Client: The target is a DUF7659 family protein from Pseudoalteromonas.
Target sequence: MSLQNYLNTPMGILYSEMGAFFSFSSEQFNKKKVENTIYVSLGAGLLVPKCNVKSFIEEFDKIKDAAIKQDIEDNGIDAIILRELSNYECFYTGEIEDCVEALKCYSITETQIYTVFNFHRE
Starting design, an antibody Fv with heavy and light variable domains: VH: DVQLVESGGGLVQPGGSRKLSCAASGFTISDYKMHWVRQAPEMGLEWVAYILFDDQFIYYGDTVKGRFTISRDNPKNTLFLQMTSLRSEDTAMYYCARGGGGDEPGNPAMHYWGQGTSVTVSS VL: NIMLTQSPSSLAVSAGERVTMSCKSTQSVFFSFLFKNLLAWYQQKPGQSPKLLIYWASTRYSGVPDRFTGSGSGTDFTLTINSVQPEDLAVYYCHQSLLYHTFGGGTKLEIK

Predicted complex (target, then binder):
């Protein structure tokens, strides 16, 4: 189970509550925008009302921290490491750098990741 | 079938102006993020600009900001690059490319590219 | 602005060999709101327009052979060709697409 599975519902609620949405066209923007609202792009087509940008980022950080905590409680550190080693194809490439970066927010160390990696090689 | 056909290149003197066009077929240009990318002779790719909406979210590379303007004519399904104050370092093949859009938010990759139009800035 | 540095600038290998090339960025290209690294790899054969190989760091574009594998995190990315074929002769570019876009300088692959 990926961290994204813990994020999907809370992020959907956050988007709705903050008036945020993705748009790539004028038609999409005009259908979703609220009149008399200034939007800021956070990249990749994500638009957020300017007045909500600070709150959006703060709430996103809280959602992410809660999702990480729940993932650890449900699955445990070693299972999460093994999951992310598989997600980033580390056993295929022989390299763990993707997994190390992905798990920094879990406070999981490179040494912990190497231990699981070497145990499950071959 | 998706096709992108660039035109409007040619020889131009330093300090001059040139407007490039990219005719799109097989899709509606206003549904997609549209890019210009250039490649100087025997050099790598350099992103020039994209337009996300007609006039609202437009971004330029540092080397062209203030001199080039990206735009589109949605009824004609055509993307443009207006170039001014041209310099010798603007000599390149100019590609038009279709990026993310439709139902694929957050996929910014350029899936379709034209064949390019050549601009040469020389006295 | 985010700069991308590719290495090596060129390499030559025999057909069937495994090739690895690197793309490093000056800042993270991870887009937190989608949990994706917004990094792509393109192949440009001589005399042709670029073609997309990999997006989101590791997702193969439709029709791309399995021998092409993308990996990487945040600032360090790798394109691997597990068994190089003669038709893989090309220059390979990495590309980041957060708000502003950047290409790497390219890695030229030659087949001995």
């Amino acid at each position: 189970m990926s961290l994204q599975n813990y994020l999907n519902t809370p992020m959907g609620i956050l988007y709705s509550e903050m008036g945020a949405f993705f748009s790539f066209s004028s038609e999409q923007f005009n259908k979703k925008k609220v009149e008399n609202t200034i939007y800021v792009s956070l990249g990749a087509g994500l638009l957020v009302p300017k007045c909500n940008v600070k709150s959006f980022i703060e709430e996103f950080d809280k959602i992410k921290d809660a999702a990480i905590k729940q993932d650890i409680e449900d699955n445990g550190i070693d299972a999460i490491i093994l999951r992310e080693l598989s997600n980033y194809e580390c056993f295929y490439t022989g390299e763990i750098e993707d997994c190390v970066e992905a798990l920094k927010c879990y406070s999981i160390t490179e040494t912990q990741i190497y231990t699981v990696f070497n145990f499950h090689r071959e | 079938d998706v096709q992108l056909v660039e035109s409007g290149g040619g020889l131009v003197q330093p300090g001059g102006s040139r407007k490039l066009s990219c005719a799109a077929s097989g899709f509606t240009i206003s549904d997609y993020k549209m890019h210009w990318v250039r490649q100087a002779p025997e050099m790598g790719l350099e992103w020039v600009a994209y337009i996300l909406f007609d006039d609202q979210f437009i971004y330029y590379g540092d080397t062209v900001k203030g001199r080039f303007t990206i735009s589109r004519d949605n009824p004609k399904n055509t993307l443009f690059l207006q170039m001014t104050s041209l310099r010798s370092e603007d000599t390149a093949m100019y590609y038009c490319a279709r990026g993310g859009g439709g139902d694929e938010p957050g996929n910014p990759a350029m899936h379709y590219w034209g064949q390019g139009t050549s601009v040469t800035v020389s006295s | 602005n985010i700069m991308l540095t590719q290495s090596p600038s060129s390499l030559a290998v025999s057909a069937g060999e495994r090739v690895t090339m690197s793309c490093k960025s000056t800042q993270s290209v991870f887009f937190s709101f989608l949990f994706k690294n917004l990094l792509a790899w393109y192949q440009q054969k001589p005399g042709q327009s670029p073609k997309l190989l990999i997006y989101w760091a590791s997702t193969r574009y439709s029709g791309v052979p399995d021998r092409f594998t993308g990996s990487g995190s945040g600032t360090d990315f790798t394109l691997t060709i597990n068994s190089v074929q003669p038709e893989d002769l090309a220059v390979y570019y990495c590309h980041q697409s957060l708000l502003y876009h950047t290409f790497g300088g390219g890695t030229k692959l030659e087949i001995k």
All the structures here, and every rise, fall or tie in binding, are computed estimates rather than measurements.

Client: Counting straight along each chain, take heavy-chain Gly102Asn, in CDR-H3. What does it do?

Consultant: Predicted affinity stays about level, so the template is unchanged. Gly102 has no side chain to offer and meets target Gln28 through a backbone hydrogen bond. Asn102 hydrogen-bonds to Gln28 with its side chain and also lies against it. One polar contact seems to stand in for another, which may be why little changes.

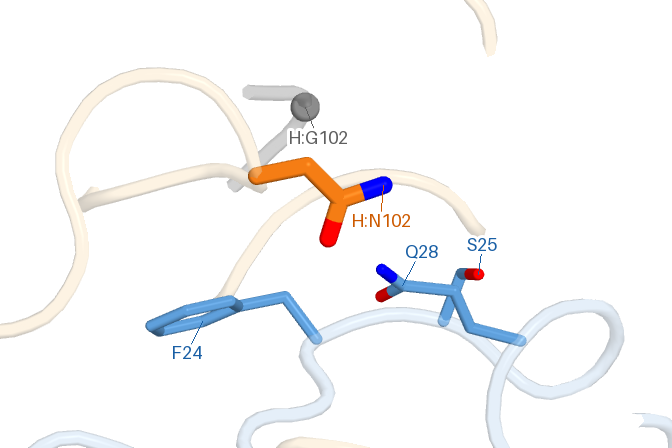
Heavy-chain Gly102Asn near target Phe24, Ser25 and Gln28, with the old side chain in gray, the new one in orange and the target's residues in blue. These views use one predicted model apiece and draw its polar contacts as dashes; some don't hold up in repeat predictions, and the text doesn't count them.

Client: On the light chain, what about Phe33Ser, in CDR-L1?

Consultant: This variant scores far below the template, and the change is dropped. Phe33 sits among target Leu42, Leu46, Phe56 and Phe60, and its backbone hydrogen-bonds to Tyr15. The model can't place the serine variant reliably, so its contacts are unknown. Serine is small and polar, and probably can't fill a greasy pocket that suits an aromatic ring.

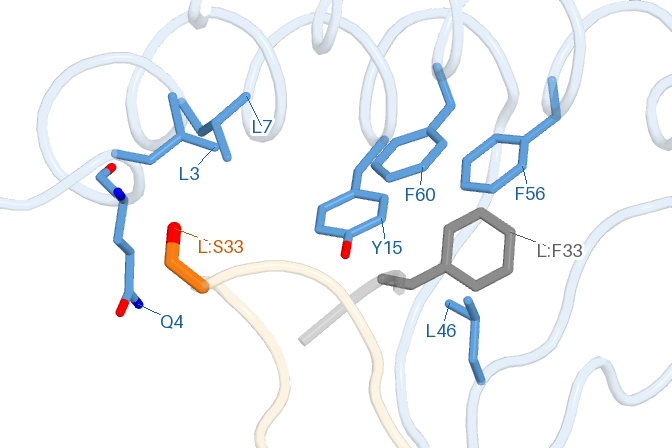
Light-chain Phe33Ser, laid onto the earlier design's pose, near target Tyr15, Leu46, Phe56 and Phe60.

Client: Back to the heavy chain: Leu52Trp, in CDR-H2?

Consultant: Computed binding goes down, so Leu52 stays. In the template, Leu52 only grazes target Ser23 and Phe24. With tryptophan there, the model no longer settles on a dependable pose. The much larger double ring may be hard to fit at this spot, though without a trusted pose that is only a suggestion.

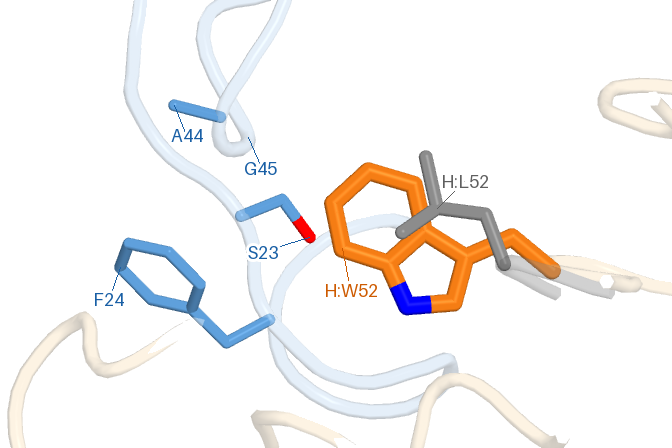
Heavy-chain Leu52Trp near target Ser23, Phe24, Ala44 and Gly45.

Client: Now two changes together, Ser30Trp + Phe53Ala, in heavy-chain CDR-H1 and CDR-H2?

Consultant: The pair is predicted to bind more tightly, and both changes enter the template. Ser30 had only light contact with target Phe24, Ser25 and Ser26; Trp30 makes backbone hydrogen bonds with Ser25 and Ser26. Phe53 had covered six target residues, from Ser23 to Leu47, whereas Ala53 keeps only Phe29. Nearby, the backbones of Lys33, Leu52 and Asp54 gain hydrogen bonds to Phe24 or Ser26. Trimming Phe53 may let the loops sit closer, but the pair can't show which change deserves the credit.

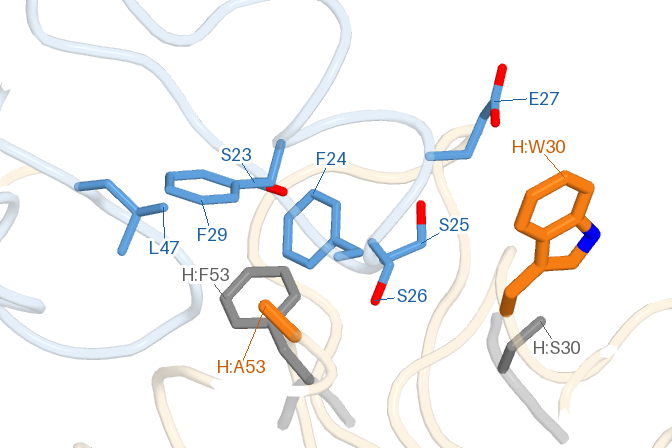
Heavy-chain Ser30Trp + Phe53Ala near target Phe24, Ser25, Ser26, Phe29 and Leu47.

Client: With those two in place, how does heavy-chain Leu52Arg fare?

Consultant: Much worse: predicted affinity falls steeply, and the template keeps Leu52. That leucine now rests against target Phe24 and Ser25, with a backbone hydrogen bond to Ser26. The arginine variant has no reliable pose. A long, charged side chain is probably a poor partner for the aromatic ring of Phe24.

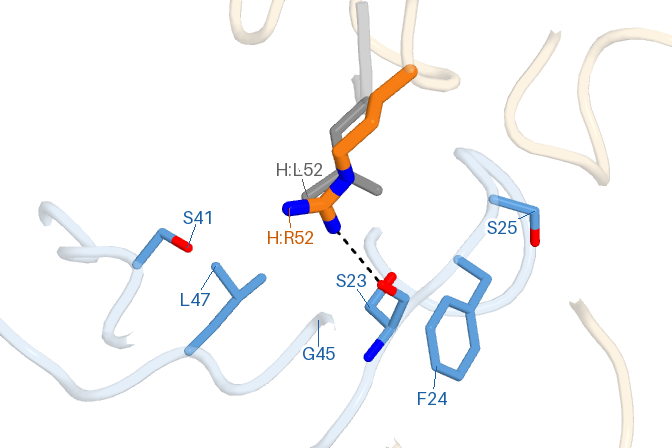
Heavy-chain Leu52Arg near target Ser23, Phe24, Ser25 and Leu47.

Client: And the opposite charge at that position, heavy-chain Leu52Asp?

Consultant: It too is predicted to bind far more weakly, and it is set aside. The contacts at stake are the same: Phe24, Ser25 and the backbone bond to Ser26. Again the model offers no trustworthy placement. Since both charges do badly, the likelier problem is charge itself beside a hydrophobic surface, not its sign.

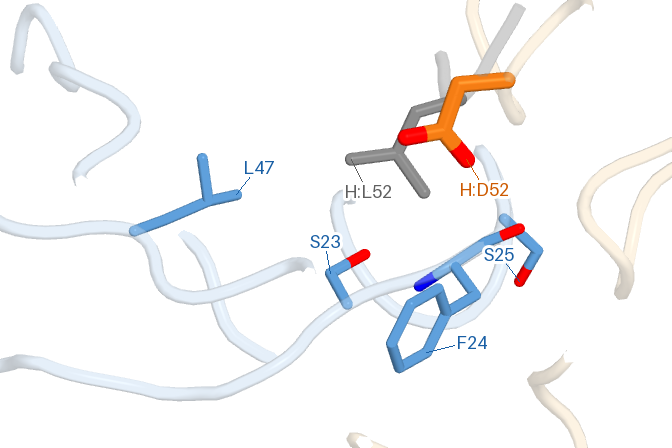
Heavy-chain Leu52Asp near target Ser23, Phe24, Ser25 and Leu47.

Client: Over to the light chain: Phe35Leu, in CDR-L1?

Consultant: This one scores above the template and is carried forward. Phe35 lies against target Leu7 and Phe60. Leu35 keeps Leu7 but exchanges Phe60 for Leu3. The side chain is smaller yet still hydrophobic, which seems to suit a patch lined with leucines.

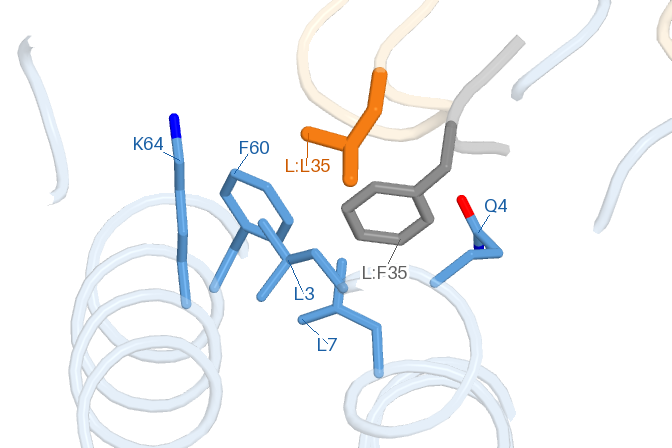
Light-chain Phe35Leu near target Leu3, Leu7 and Phe60.

Client: Next a pair across both chains, heavy-chain Leu52Pro + light-chain Leu38Phe?

Consultant: Computed binding drops sharply, and neither change is kept. Heavy-chain Leu52 touches target Ser23 and Phe24 and bonds to Ser26 through its backbone, while light-chain Leu38 rests on Ala44. Neither replacement gets a dependable pose. Proline's rigid backbone may not suit the CDR-H2 loop, but the two changes aren't separated, so the blame can't be assigned.

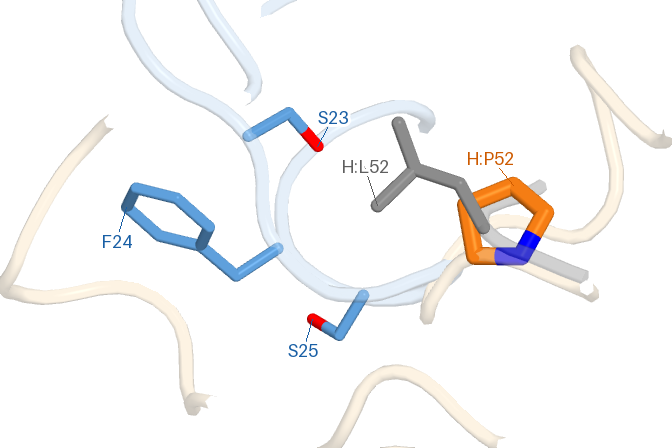
Heavy-chain Leu52Pro, from the paired variant, laid onto the earlier design's pose near target Ser23, Phe24 and Ser25.

Client: Heavy-chain position 30 again, this time Trp30Thr?

Consultant: Nearly a tie, so the template keeps Trp30. The tryptophan has backbone hydrogen bonding with target Ser26 and lies against Ser26 and Glu27. Thr30 gives up that side-chain packing, but its backbone bonds to Ser25, Ser26 and Glu27. The backbone contacts may matter more here than the large ring.

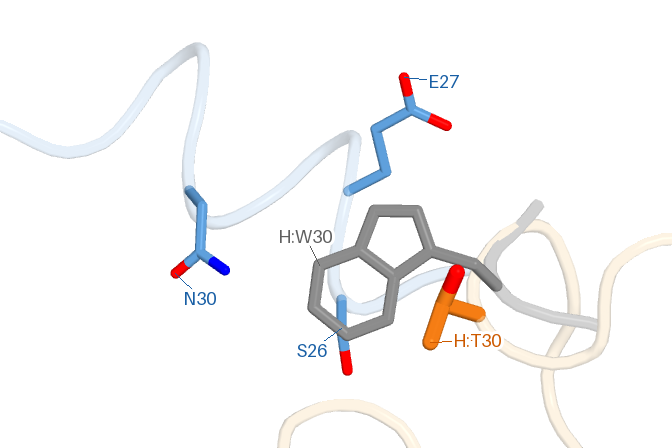
Heavy-chain Trp30Thr near target Ser26, Glu27 and Asn30.

Client: What does heavy-chain Phe57Lys do, further along CDR-H2?

Consultant: Predicted affinity is far lower, so Phe57 stays. Its ring is in contact with target Phe29, Tyr39, Ser41 and Leu47. No reliable pose emerges for the lysine variant. Swapping an aromatic ring for a flexible, positively charged chain likely wastes this mostly hydrophobic surface.

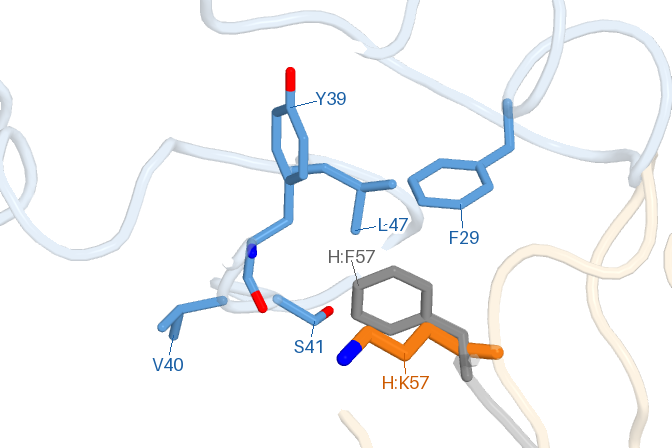
Heavy-chain Phe57Lys, laid onto the earlier design's pose near target Phe29, Tyr39, Ser41 and Leu47.

Client: And another aromatic at the same place, heavy-chain Phe57Trp?

Consultant: The variant is predicted to bind more weakly, though the drop is smaller than with lysine. The template is unchanged. Trp57 keeps all four of phenylalanine's partners and adds Val40, so the contact list doesn't explain the loss. The larger ring may fit less comfortably, but the listed contacts can't confirm that.

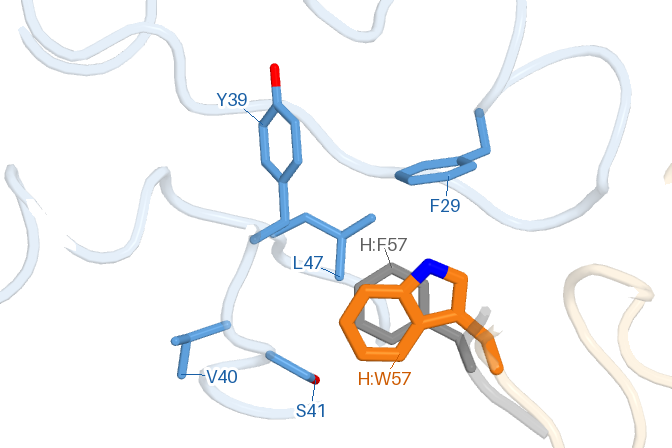
Heavy-chain Phe57Trp near target Phe29, Tyr39, Val40, Ser41 and Leu47.

Client: Heavy-chain Ala53Gln, then, at one of the positions already altered?

Consultant: It scores far below the template, and Ala53 remains. Alanine touches only target Phe29. Gln53 keeps that contact and adds a hydrogen bond to Ser26, yet neighboring Asp54 loses its backbone bond to Ser26. A longer polar chain may disturb this tight stretch of loop, so the gained bond doesn't guarantee a better prediction.

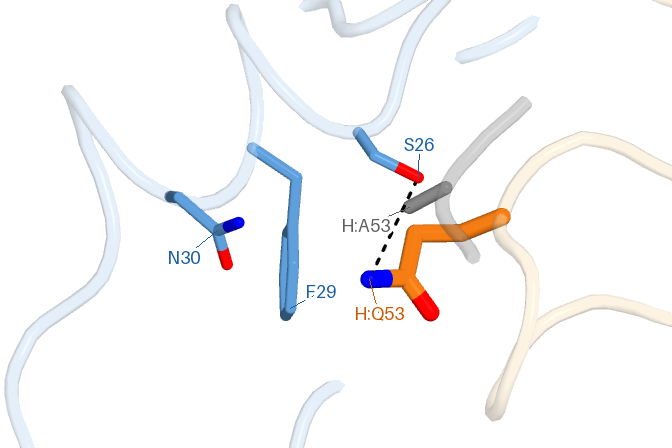
Heavy-chain Ala53Gln near target Ser26, Phe29 and Asn30.

Client: Another pair: heavy-chain Pro105Val, in CDR-H3, + light-chain Leu38Met, in CDR-L1?

Consultant: Computed binding is lower, and both changes are left out. Val105 holds on to target Phe24 and adds Phe22, while Met38 has only a faint touch on Ala44, where Leu38 had packed. Elsewhere, heavy-chain Trp30 and Arg72 lose hydrogen bonds to Ser26, and Asp54 comes to rest against it. Those losses may contribute, but the pair doesn't reveal which change causes the decline.

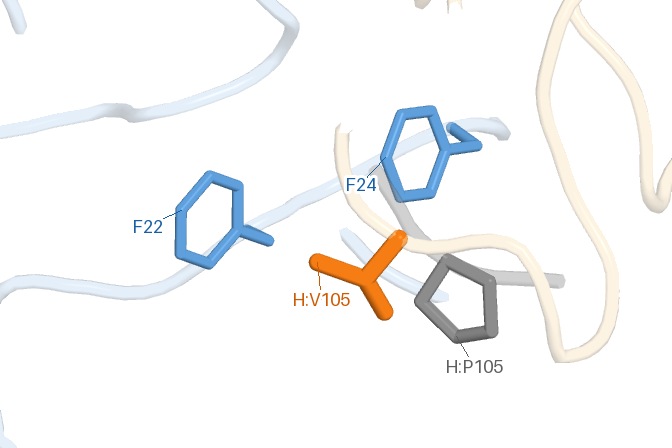
Heavy-chain Pro105Val, from the paired variant, near target Phe22 and Phe24.

Client: One residue along in CDR-H3, heavy-chain Gly106Ala?

Consultant: Predicted affinity falls, and Gly106 stays. Both glycine and alanine have only marginal contact with target Phe24, so the contacts don't account for the result. Glycine allows a backbone more freedom than alanine does, and the loop may depend on that.

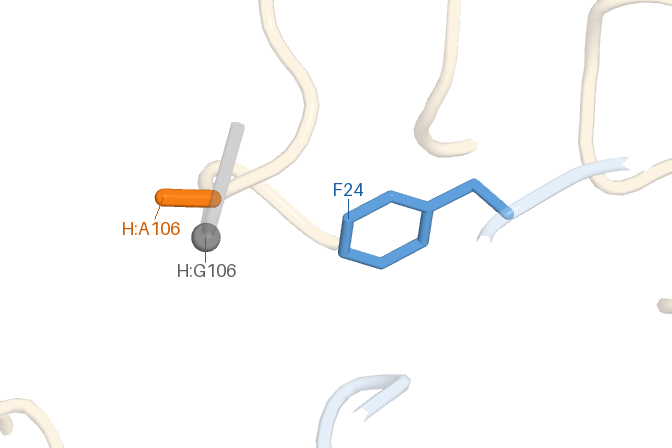
Heavy-chain Gly106Ala near target Phe24.

Client: Heavy-chain position 52 once more, now Leu52Phe?

Consultant: Predicted affinity rises, and Phe52 joins the template. Leu52 touches target Ser23 and Phe24 and has backbone hydrogen bonds with Ser26. Phe52 gives up those bonds and Ser23, but keeps Phe24 and reaches Leu47. Around it, Asp31 gains a hydrogen bond to Ser25, while Lys33 loses a backbone bond to Phe24. An uncharged aromatic ring plausibly suits the hydrophobic pair of Phe24 and Leu47.

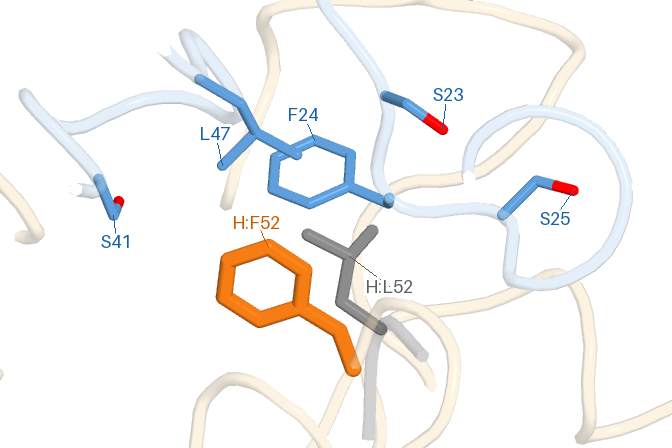
Heavy-chain Leu52Phe near target Ser23, Phe24, Ser25 and Leu47.

Client: On the light chain, Ser32Arg, in CDR-L1?

Consultant: Little separates this variant from the template, so Ser32 is retained. Serine rests on target Phe60. Arg32 does the same and adds a salt bridge with Asp61, while light-chain Ser73 gains a backbone hydrogen bond to Asp98. The opposite charges are well matched, but the extra contacts bring no clear predicted gain.

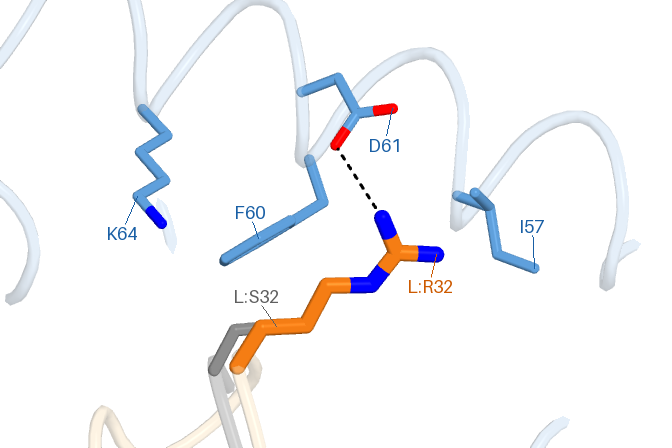
Light-chain Ser32Arg near target Ile57, Phe60, Asp61 and Lys64.

Client: And the heavy-chain pair Trp30Asn + Asp31Gln, in CDR-H1?

Consultant: The prediction is again roughly even, and the template stands. Asn30 keeps tryptophan's backbone bonds to target Ser26 and its packing there. Asp31 bonds to Ser25 and to the backbone of Glu27, although its negative charge lies close to that of Glu27. Gln31 keeps the Ser25 bond and removes the like charge, but loses the bond to Glu27's backbone. Those effects may offset one another.

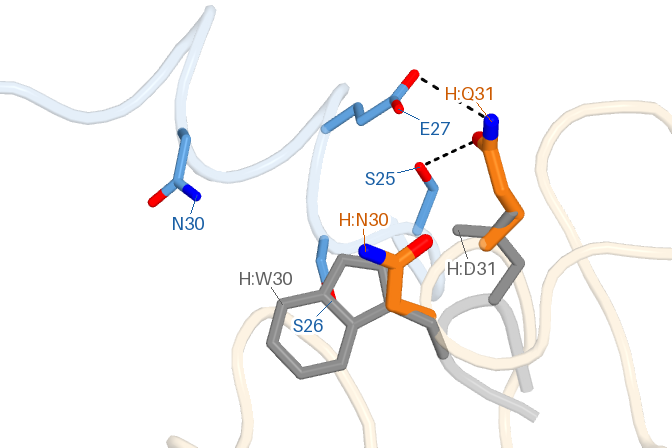
Heavy-chain Trp30Asn + Asp31Gln near target Ser25, Ser26, Glu27 and Asn30.

Client: Which design finishes best, and how does it compare with the start?

Consultant: The best is the template holding heavy-chain Ser30Trp, Leu52Phe and Phe53Ala with light-chain Phe35Leu. It is predicted to bind far more tightly than the starting design, and the model is confident in its interface.
Final design: VH: DVQLVESGGGLVQPGGSRKLSCAASGFTIWDYKMHWVRQAPEMGLEWVAYIFADDQFIYYGDTVKGRFTISRDNPKNTLFLQMTSLRSEDTAMYYCARGGGGDEPGNPAMHYWGQGTSVTVSS VL: NIMLTQSPSSLAVSAGERVTMSCKSTQSVFFSFLLKNLLAWYQQKPGQSPKLLIYWASTRYSGVPDRFTGSGSGTDFTLTINSVQPEDLAVYYCHQSLLYHTFGGGTKLEIK

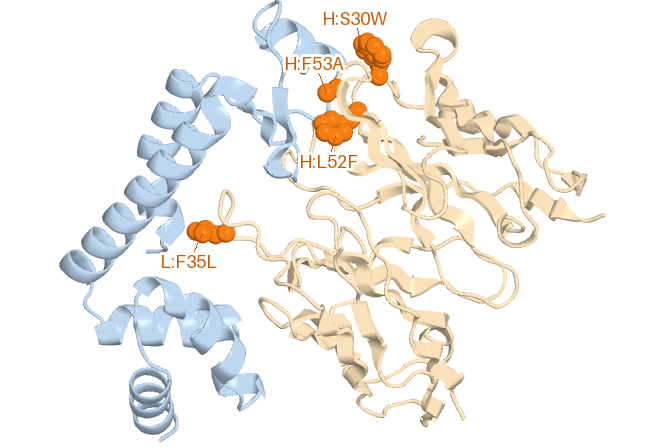
The whole final complex, with the target in pale blue, the binder in pale orange and the side chains that differ from the start as orange spheres.

Client: What does this target want from a binder?

Consultant: The predictions favor hydrophobic side chains at a few key positions. Heavy-chain 57 does best as phenylalanine, against target Phe29, Tyr39, Val40, Ser41 and Leu47; lysine is much worse and tryptophan moderately so. Heavy-chain 52 favors phenylalanine over leucine, beside Phe24 and Leu47. Arginine and aspartate fail badly there, and tryptophan did worse than leucine in the starting design. Proline also fared badly, but only alongside another change.

On the light chain, Phe33 fills a pocket formed by Leu42, Leu46, Phe56 and Phe60, and serine is a poor substitute. Position 35 favors leucine over phenylalanine, near Leu3 and Leu7. Phe31 also has many hydrophobic contacts, but it was never varied.

Around target Ser25 and Ser26, hydrogen bonds from heavy-chain CDR-H1 recur, and position 30 tolerates tryptophan, threonine or, together with Asp31Gln, asparagine. At heavy-chain 53, alanine is far better than glutamine; its advantage over phenylalanine was seen only with Ser30Trp. Gly106 is best left alone.

The things to avoid are charge at heavy-chain 52 or 57, loss of the ring at light-chain 33, and the assumption that more contacts mean tighter binding. Phe57Trp, Ala53Gln and Ser32Arg all add contacts without any predicted gain.